The target was a VOC family protein from an Actinomycetota bacterium.

Target sequence, possibly a single domain: MIEQVVPVVPVSKIAVAEATLSKVGFTLAWQHNPGQDLMYAEFTHPDGIAIHASESRGDGIGPVVVYFRVSNVDALAQQAGETAADQTWHMREFWLRDADGNAYRFGQPIAE

Starting nanobody, numbered sequentially along the chain: EVQLVESGGGLVQAGGSLRLSCVASGIPISILDIAWYRQPPGNERDWVATIQGDLTVYADSVKGRFTVSRDNAKNTLYLQMNSLEPEDTATYYCWDFNRDIWGQGTLVTVSS

Computed backbone of the complex, before any changes:
Amino acid sequence: MIEQVVPVVPVSKIAVAEATLSKVGFTLAWQHNPGQDLMYAEFTHPDGIAIHASESRGDGIGPVVVYFRVSNVDALAQQAGETAADQTWHMREFWLRDADGNAYRFGQPIAE
Amino acid sequence: EVQLVESGGGLVQAGGSLRLSCVASGIPISILDIAWYRQPPGNERDWVATIQGDLTVYADSVKGRFTVSRDNAKNTLYLQMNSLEPEDTATYYCWDFNRDIWGQGTLVTVSS
Repeated sequence: MIEQVVPVVPVSKIAVAEATLSKVGFTLAWQHNPGQDLMYAEFTHPDGIAIHASESRGDGIGPVVVYFRVSNVDALAQQAGETAADQTWHMREFWLRDADGNAYRFGQPIAE
Repeated sequence: EVQLVESGGGLVQAGGSLRLSCVASGIPISILDIAWYRQPPGNERDWVATIQGDLTVYADSVKGRFTVSRDNAKNTLYLQMNSLEPEDTATYYCWDFNRDIWGQGTLVTVSS
């Protein structure tokens, strides 16, 4: 049984991911040095989801894209200082990027 | 259209200082999130520093020697480089990572 999916985002520094993810309500839950002074961290959201970030290329090479299905994309965009737009694939979306080139996409199905 | 233009590169002796400029057009520098990258001769681009809102983050190799600042009146981002070493020799780029716009780069050569 799969219990959870946790994306691992490759970053130059944990603070790079934190600066972007905090715009949409993620907070740093913990971080540690699993060795070689390259940090590993978990960010959590009040909605009960988590993202990990790793400074180690051994945990993955970026950049990556993480897609979030959200229930109110316009409210979240406004919180992040962005504006959502309708896409031809029937989603209303906005994007955030970080300085490592990772993309965090947020989408809500367009009601019929 | 948003454009970024780097300048201020040149030849400098080890231990010297240099200030690079990244001039923005089409958008106020005050609202841009910018990363500095550098590409040493024959190597890949390496992350140097990020300015995102009030956050500044530096690669370990430059921390304490390099400083990023904004001059909103001139619509310019600066990279102040002190205590330069030969390994700082590279082409330096500024990057608007939210819009995926790169400058053309400015060459810094640090002689021993």

All structures and changes in binding described here were computed, and none was checked by experiment.

## Step 1: F97L

The binder's Phe97, in CDR3, rested against target Arg97, Asp98 and Ala99. With leucine there, computed binding dropped steeply. No reliable complex emerged, suggesting that the starting design depended on the ring's broad surface.

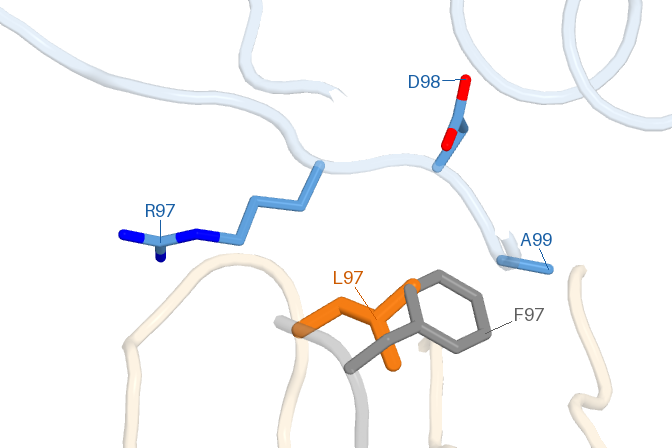
F97L beside target Arg97, Asp98 and Ala99, with the old side chain gray, the new one orange and the target's residues blue. Dashes in these pictures mark polar contacts in a single prediction; the text counts only contacts that most of the models share.

## Step 2: L32F and N98Y

The binder's Leu32 (CDR1) had no lasting target contact, while its Asn98 (CDR3) grazed target Arg97. The variant underperformed badly in silico. Its placement was uncertain, and either new ring could have been responsible.

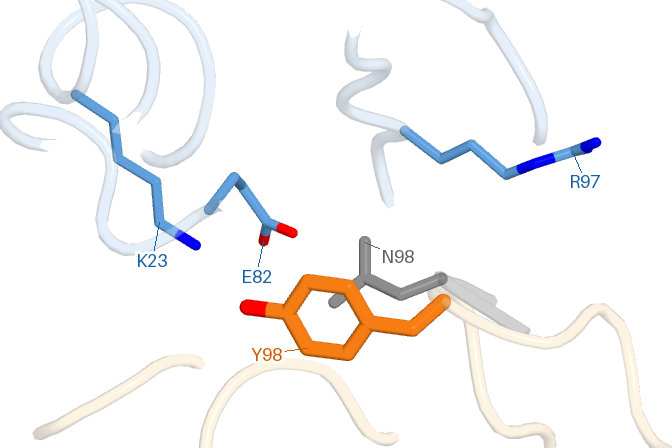
N98Y overlaid on the earlier pose, near target Lys23, Glu82 and Arg97.

## Step 3: D33E and N98Y

Here N98Y accompanied a substitution of CDR1's Asp33, which formed a salt bridge with target Lys23. Computed binding again fell sharply, leaving no dependable pose. Glutamate preserved the charge, so its extra length or the tyrosine's bulk may have been the obstacle.

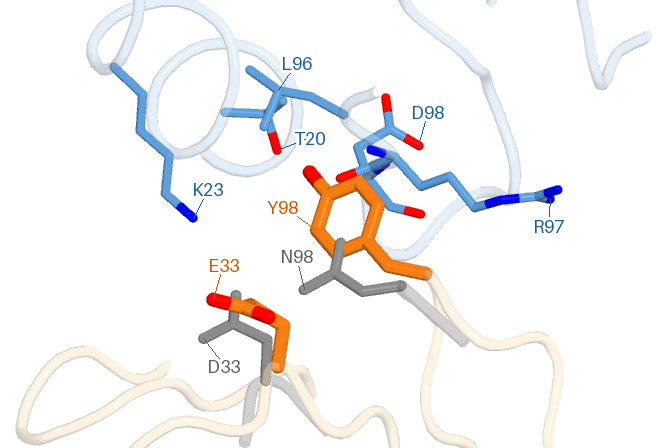
D33E and N98Y overlaid on the earlier pose, near target Thr20, Lys23 and Arg97.

## Step 4: T50L and W95S

In the binder, Thr50 (CDR2) lay against target Ala99, and Trp95 (CDR3) against target Gly101. Computed binding went up, and this variant became the current lead.

Leu50 only brushed target Val16 and Ala99, and Ser95 made no persistent contact. However, the binder's framework Trp47 gained a hydrogen bond to target Ser12 and packing on Ala99, although its Asp46 now approached the like-charged target Asp100. The pair may have let the framework settle more closely, but neither substitution could be credited alone.

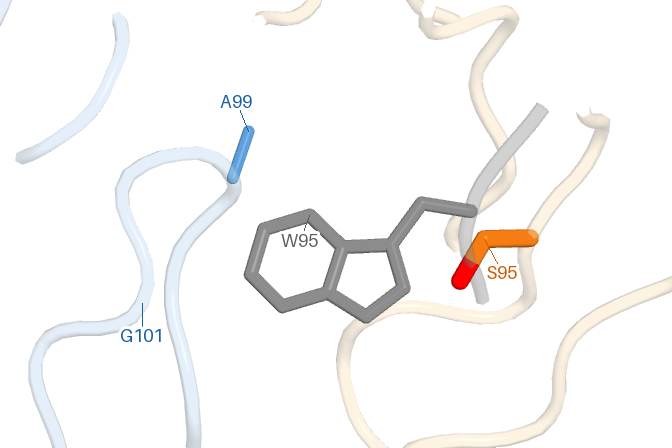
W95S near target Ala99 and Gly101.

## Step 5: N98H and D100L

In the current lead, the binder's Asn98 contacted target Leu96 and hydrogen-bonded to Glu82 and the Arg97 backbone. The binder's Asp100, also in CDR3, leaned on that arginine. The variant underperformed by a wide margin in silico.

His98 still reached Glu82 and Leu96 but lost the bonds to Arg97, while Leu100 kept its packing. Losing those bonds, or the negative charge beside the arginine, could explain the decline.

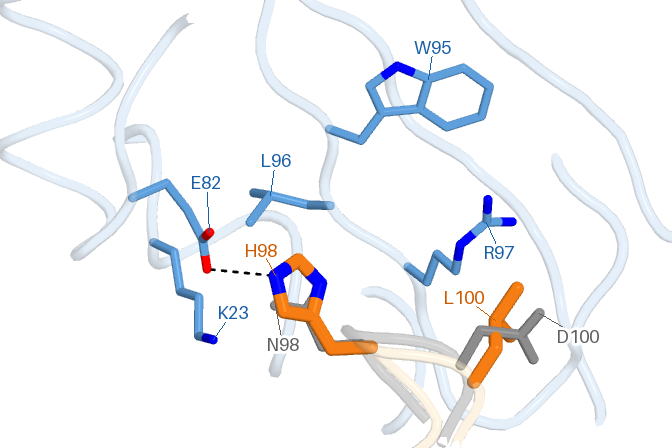
N98H and D100L near target Glu82, Leu96 and Arg97.

## Step 6: R99K and D100S

Within CDR3, Arg99 formed a salt bridge with target Glu82, and Asp100 rested on target Arg97. Replacing both sent computed binding far down.

Lys99 retained the bridge, but Ser100 scarcely reached the arginine, and the binder's Asn98 lost a backbone hydrogen bond to it. The loop's hold on this target strand may have loosened.

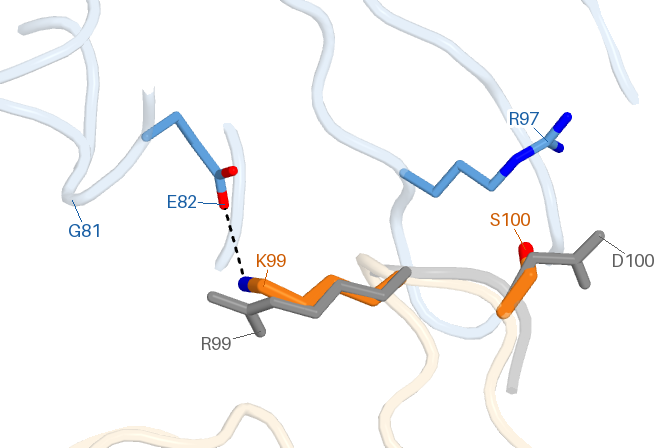
R99K and D100S near target Gly81, Glu82 and Arg97.

## Step 7: F97L

The binder's Phe97, now in a design carrying Leu50 and Ser95, lay against target Asp98 and Ala99. The leucine variant strongly outperformed the current lead in silico and took its place.

Leu97 touched target residues 97 to 99 only lightly. Elsewhere, the binder's Tyr37 gained packing on Ala99 and its Asp33 on Lys23, though Asp33 also neared the like-charged Glu82 and some contacts were lost. The smaller side chain may have allowed its neighbors a closer fit. Since this substitution had been harmful in step 1, its predicted benefit evidently depended on T50L, W95S or both.

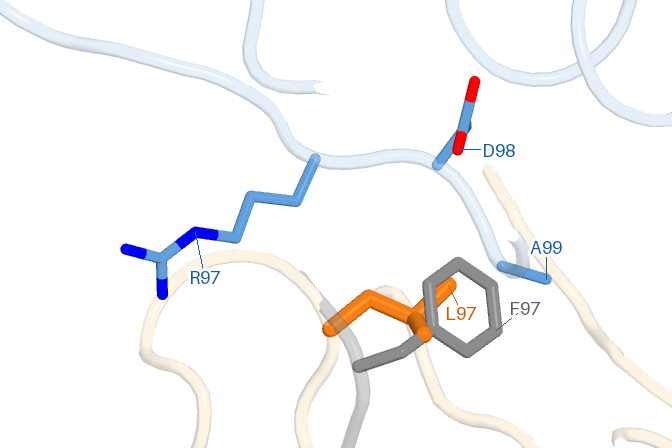
F97L beside target Arg97, Asp98 and Ala99.

## Step 8: Y58R and D100N

The binder's Tyr58 (CDR2) skimmed target Lys13, and its Asp100 sat against target Arg97. Computed binding was essentially unchanged, and the current lead was retained.

Arg58 hydrogen-bonded to Lys13 through its backbone, and Asn100 preserved the packing. Charge at position 100 thus seemed dispensable when shape was conserved, unless the substitutions offset each other.

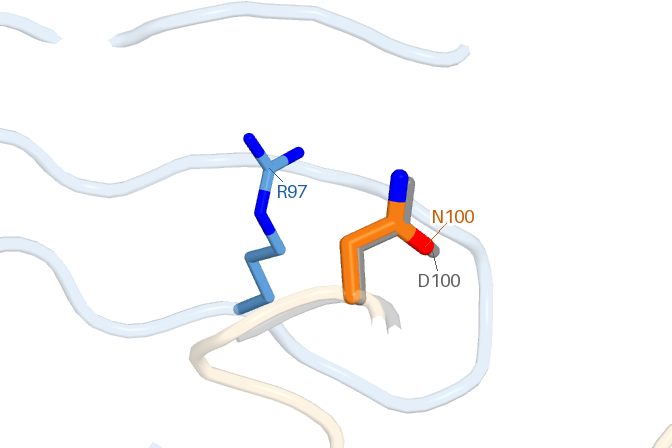
D100N beside target Arg97.

## Step 9: D33Q and L97M

The binder's Asp33 was paired with target Lys23, while its Leu97 lightly touched target residues 97 to 99. In silico, the variant heavily underperformed the current lead.

Gln33 hydrogen-bonded to target Thr20 and the Arg97 backbone, and Met97 packed on Ala99. The salt bridge disappeared, however, and the binder's Gln52 lost its hold on Thr20. The new contacts apparently could not replace the old.

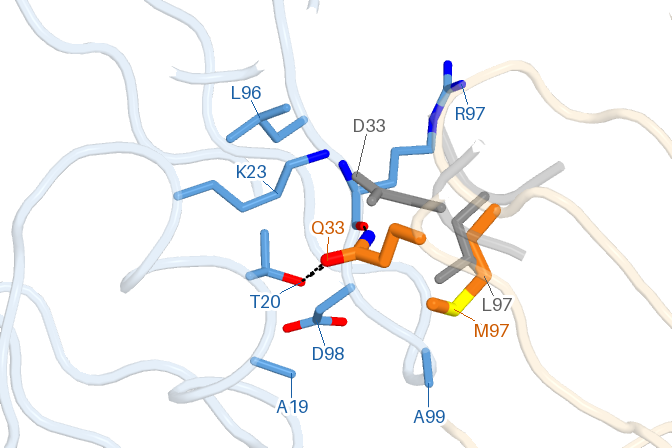
D33Q and L97M near target Thr20, Lys23, Arg97 and Ala99.

## Step 10: Q52Y

CDR2's Gln52 lay against target Ala19 and Thr20 and hydrogen-bonded to both Thr20 and the Arg97 backbone, linking a helix to a strand. Tyrosine brought a large fall in computed binding. No trustworthy pose remained, perhaps because a rigid ring could not reproduce the amide's bonding geometry.

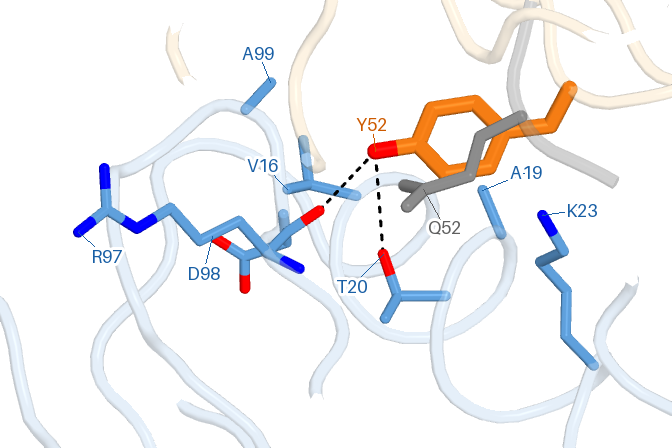
Q52Y near target Ala19, Thr20 and Arg97.

## Step 11: D33N

This substitution neutralized the binder's Asp33, the partner of target Lys23, while preserving its size. Computed binding went down markedly.

Asn33 still touched Lys23 and hydrogen-bonded to Thr20, but the salt bridge was gone, as were the contacts of the binder's Tyr37 with target Ala99. The charge therefore appeared to be worth keeping, despite the nearby target Glu82.

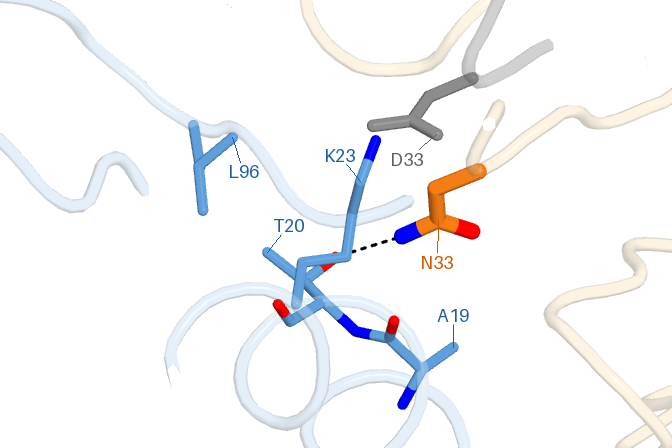
D33N near target Thr20 and Lys23.

## Step 12: G53D and D100H

The binder's Gly53 (CDR2) made glancing contact with target Lys23, and its Asp100 rested on target Arg97. Together the substitutions greatly lowered computed binding.

His100 added a hydrogen bond to the arginine, but Asp53 found no stable partner, and the neighboring Gln52 lost its bonds to target Thr20 and Arg97. A side chain at position 53 may have distorted CDR2, although the histidine could also have contributed.

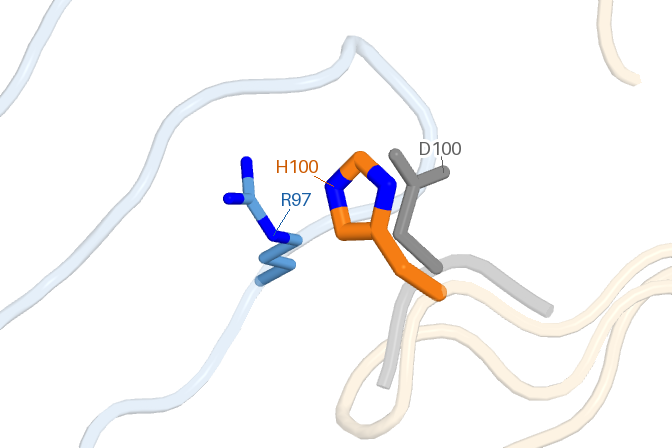
D100H beside target Arg97.

## Step 13: Q52L and N98W

Both binder amides hydrogen-bonded to the target's Arg97 backbone, with Gln52 also bonding to Thr20 and Asn98 to Glu82. The variant underperformed severely in silico and could not be placed with confidence. Leucine's side chain cannot form such bonds, and tryptophan was probably too large to substitute for asparagine.

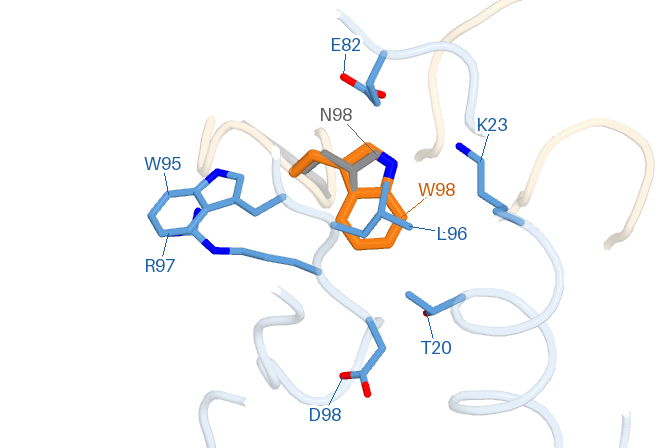
N98W overlaid on the earlier pose, near target Glu82, Leu96 and Arg97.

## Step 14: G53I

The binder's Gly53, at the edge of target Lys23, was replaced on its own. Computed binding plunged, and no credible complex was found. The slight original contact did not explain this, but branched isoleucine may have crowded the site or prevented a backbone shape that glycine allowed.

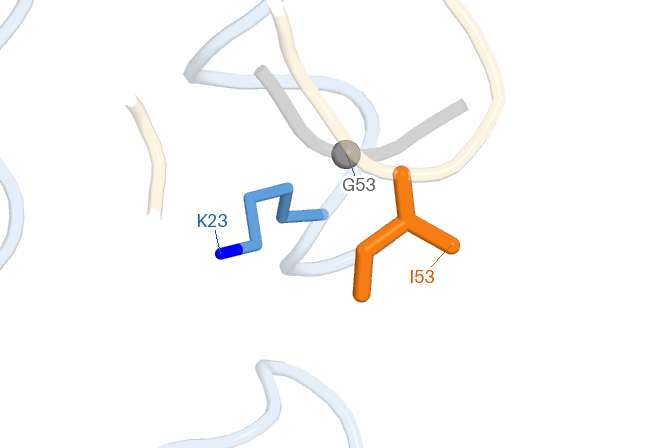
G53I overlaid on the earlier pose, beside target Lys23.

## Step 15: N98R

The binder's Asn98 contacted target Glu82, Leu96 and the Arg97 backbone. With arginine, the design substantially underperformed in silico and lacked a reliable pose. Although its charge complemented Glu82, arginine was presumably too long, consistent with the poor predictions for every larger residue tried here.

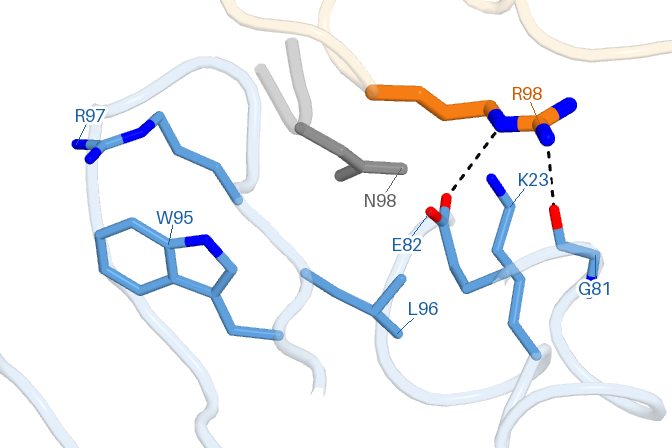
N98R overlaid on the earlier pose, near target Glu82, Leu96 and Arg97.

## Step 16: D33N and V57G

The binder's Asp33 bridged to target Lys23, and its Val57 (CDR2) covered target Lys13 and Ala15. Computed binding went far down, with no well-defined complex. D33N had already been costly alone, and removing the valine's nonpolar surface may have compounded the loss.

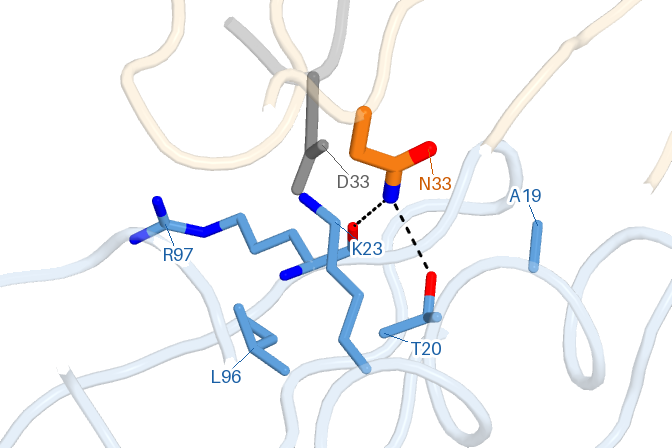
D33N near target Thr20, Lys23 and Arg97.

## Step 17: Y58W and D100E

These substitutions enlarged the binder's Tyr58, which grazed target Lys13, and its Asp100, which lay on target Arg97. The result was a steep decline in computed binding.

Glu100 formed a salt bridge with Arg97, and the Trp58 backbone hydrogen-bonded to Lys13. Yet the binder's Gln52 lost its bond to target Thr20, and its Tyr37 no longer packed on Ala99. The attractive new contacts may have come at the price of shifting the binder.

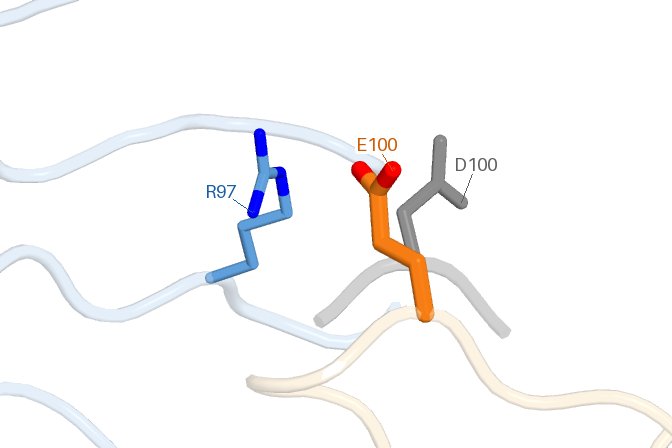
D100E beside target Arg97.

## Step 18: Q52R and G53T

In CDR2, Gln52 linked target Thr20 to the Arg97 backbone, and Gly53 brushed target Lys23. The variant underperformed drastically in silico, and its pose was unresolved. Either substitution might have sufficed, since arginine brought positive charge near Lys23 and threonine put a branched side chain where there had been none.

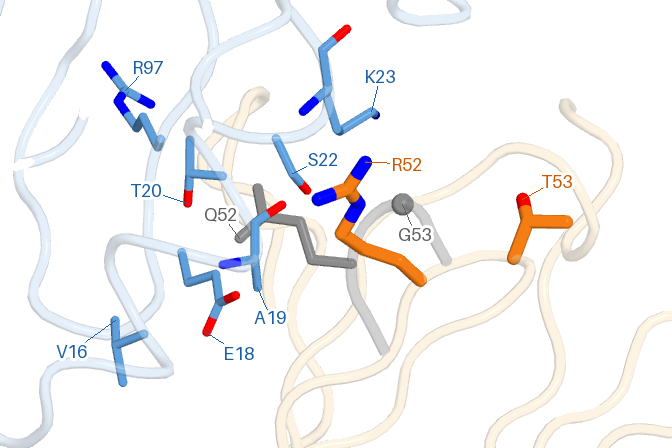
Q52R and G53T overlaid on the earlier pose, near target Ala19, Thr20, Lys23 and Arg97.

## The final design and the target's preferences

The best design was that of step 7, carrying T50L, W95S and F97L. It far outperformed the starting nanobody in silico, and its interface was predicted with confidence.

Final sequence: EVQLVESGGGLVQAGGSLRLSCVASGIPISILDIAWYRQPPGNERDWVALIQGDLTVYADSVKGRFTVSRDNAKNTLYLQMNSLEPEDTATYYCSDLNRDIWGQGTLVTVSS

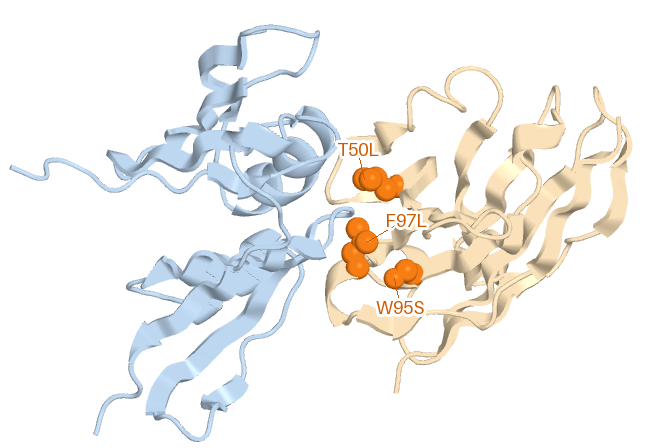
The final complex, with the target pale blue, the binder pale orange and side chains that differ from the start as orange spheres.

The predictions favored a closely fitted polar core: a short acidic residue at binder position 33 for target Lys23, glutamine at 52 to link Thr20 with the Arg97 backbone, and asparagine at 98 for Glu82 and that same backbone. Glycine was preferred at 53. Around this core, the binder's Tyr37 and Trp47 covered target Ala99, its Leu55 and Val57 supplied nonpolar surface along the helix, and its Asp60 and Arg99 paired with Lys13 and Glu82, although none of these was tested alone.

Near target Ala99, the predictions favored leucine at binder position 50 together with serine at 95, and only in that setting leucine at 97. They disfavored neutralizing Asp33, replacing Gln52, and adding bulk at 53 or 98. New hydrogen bonds or salt bridges brought no predicted advantage in variants that disturbed the existing bonds to target Thr20, Lys23 or Arg97.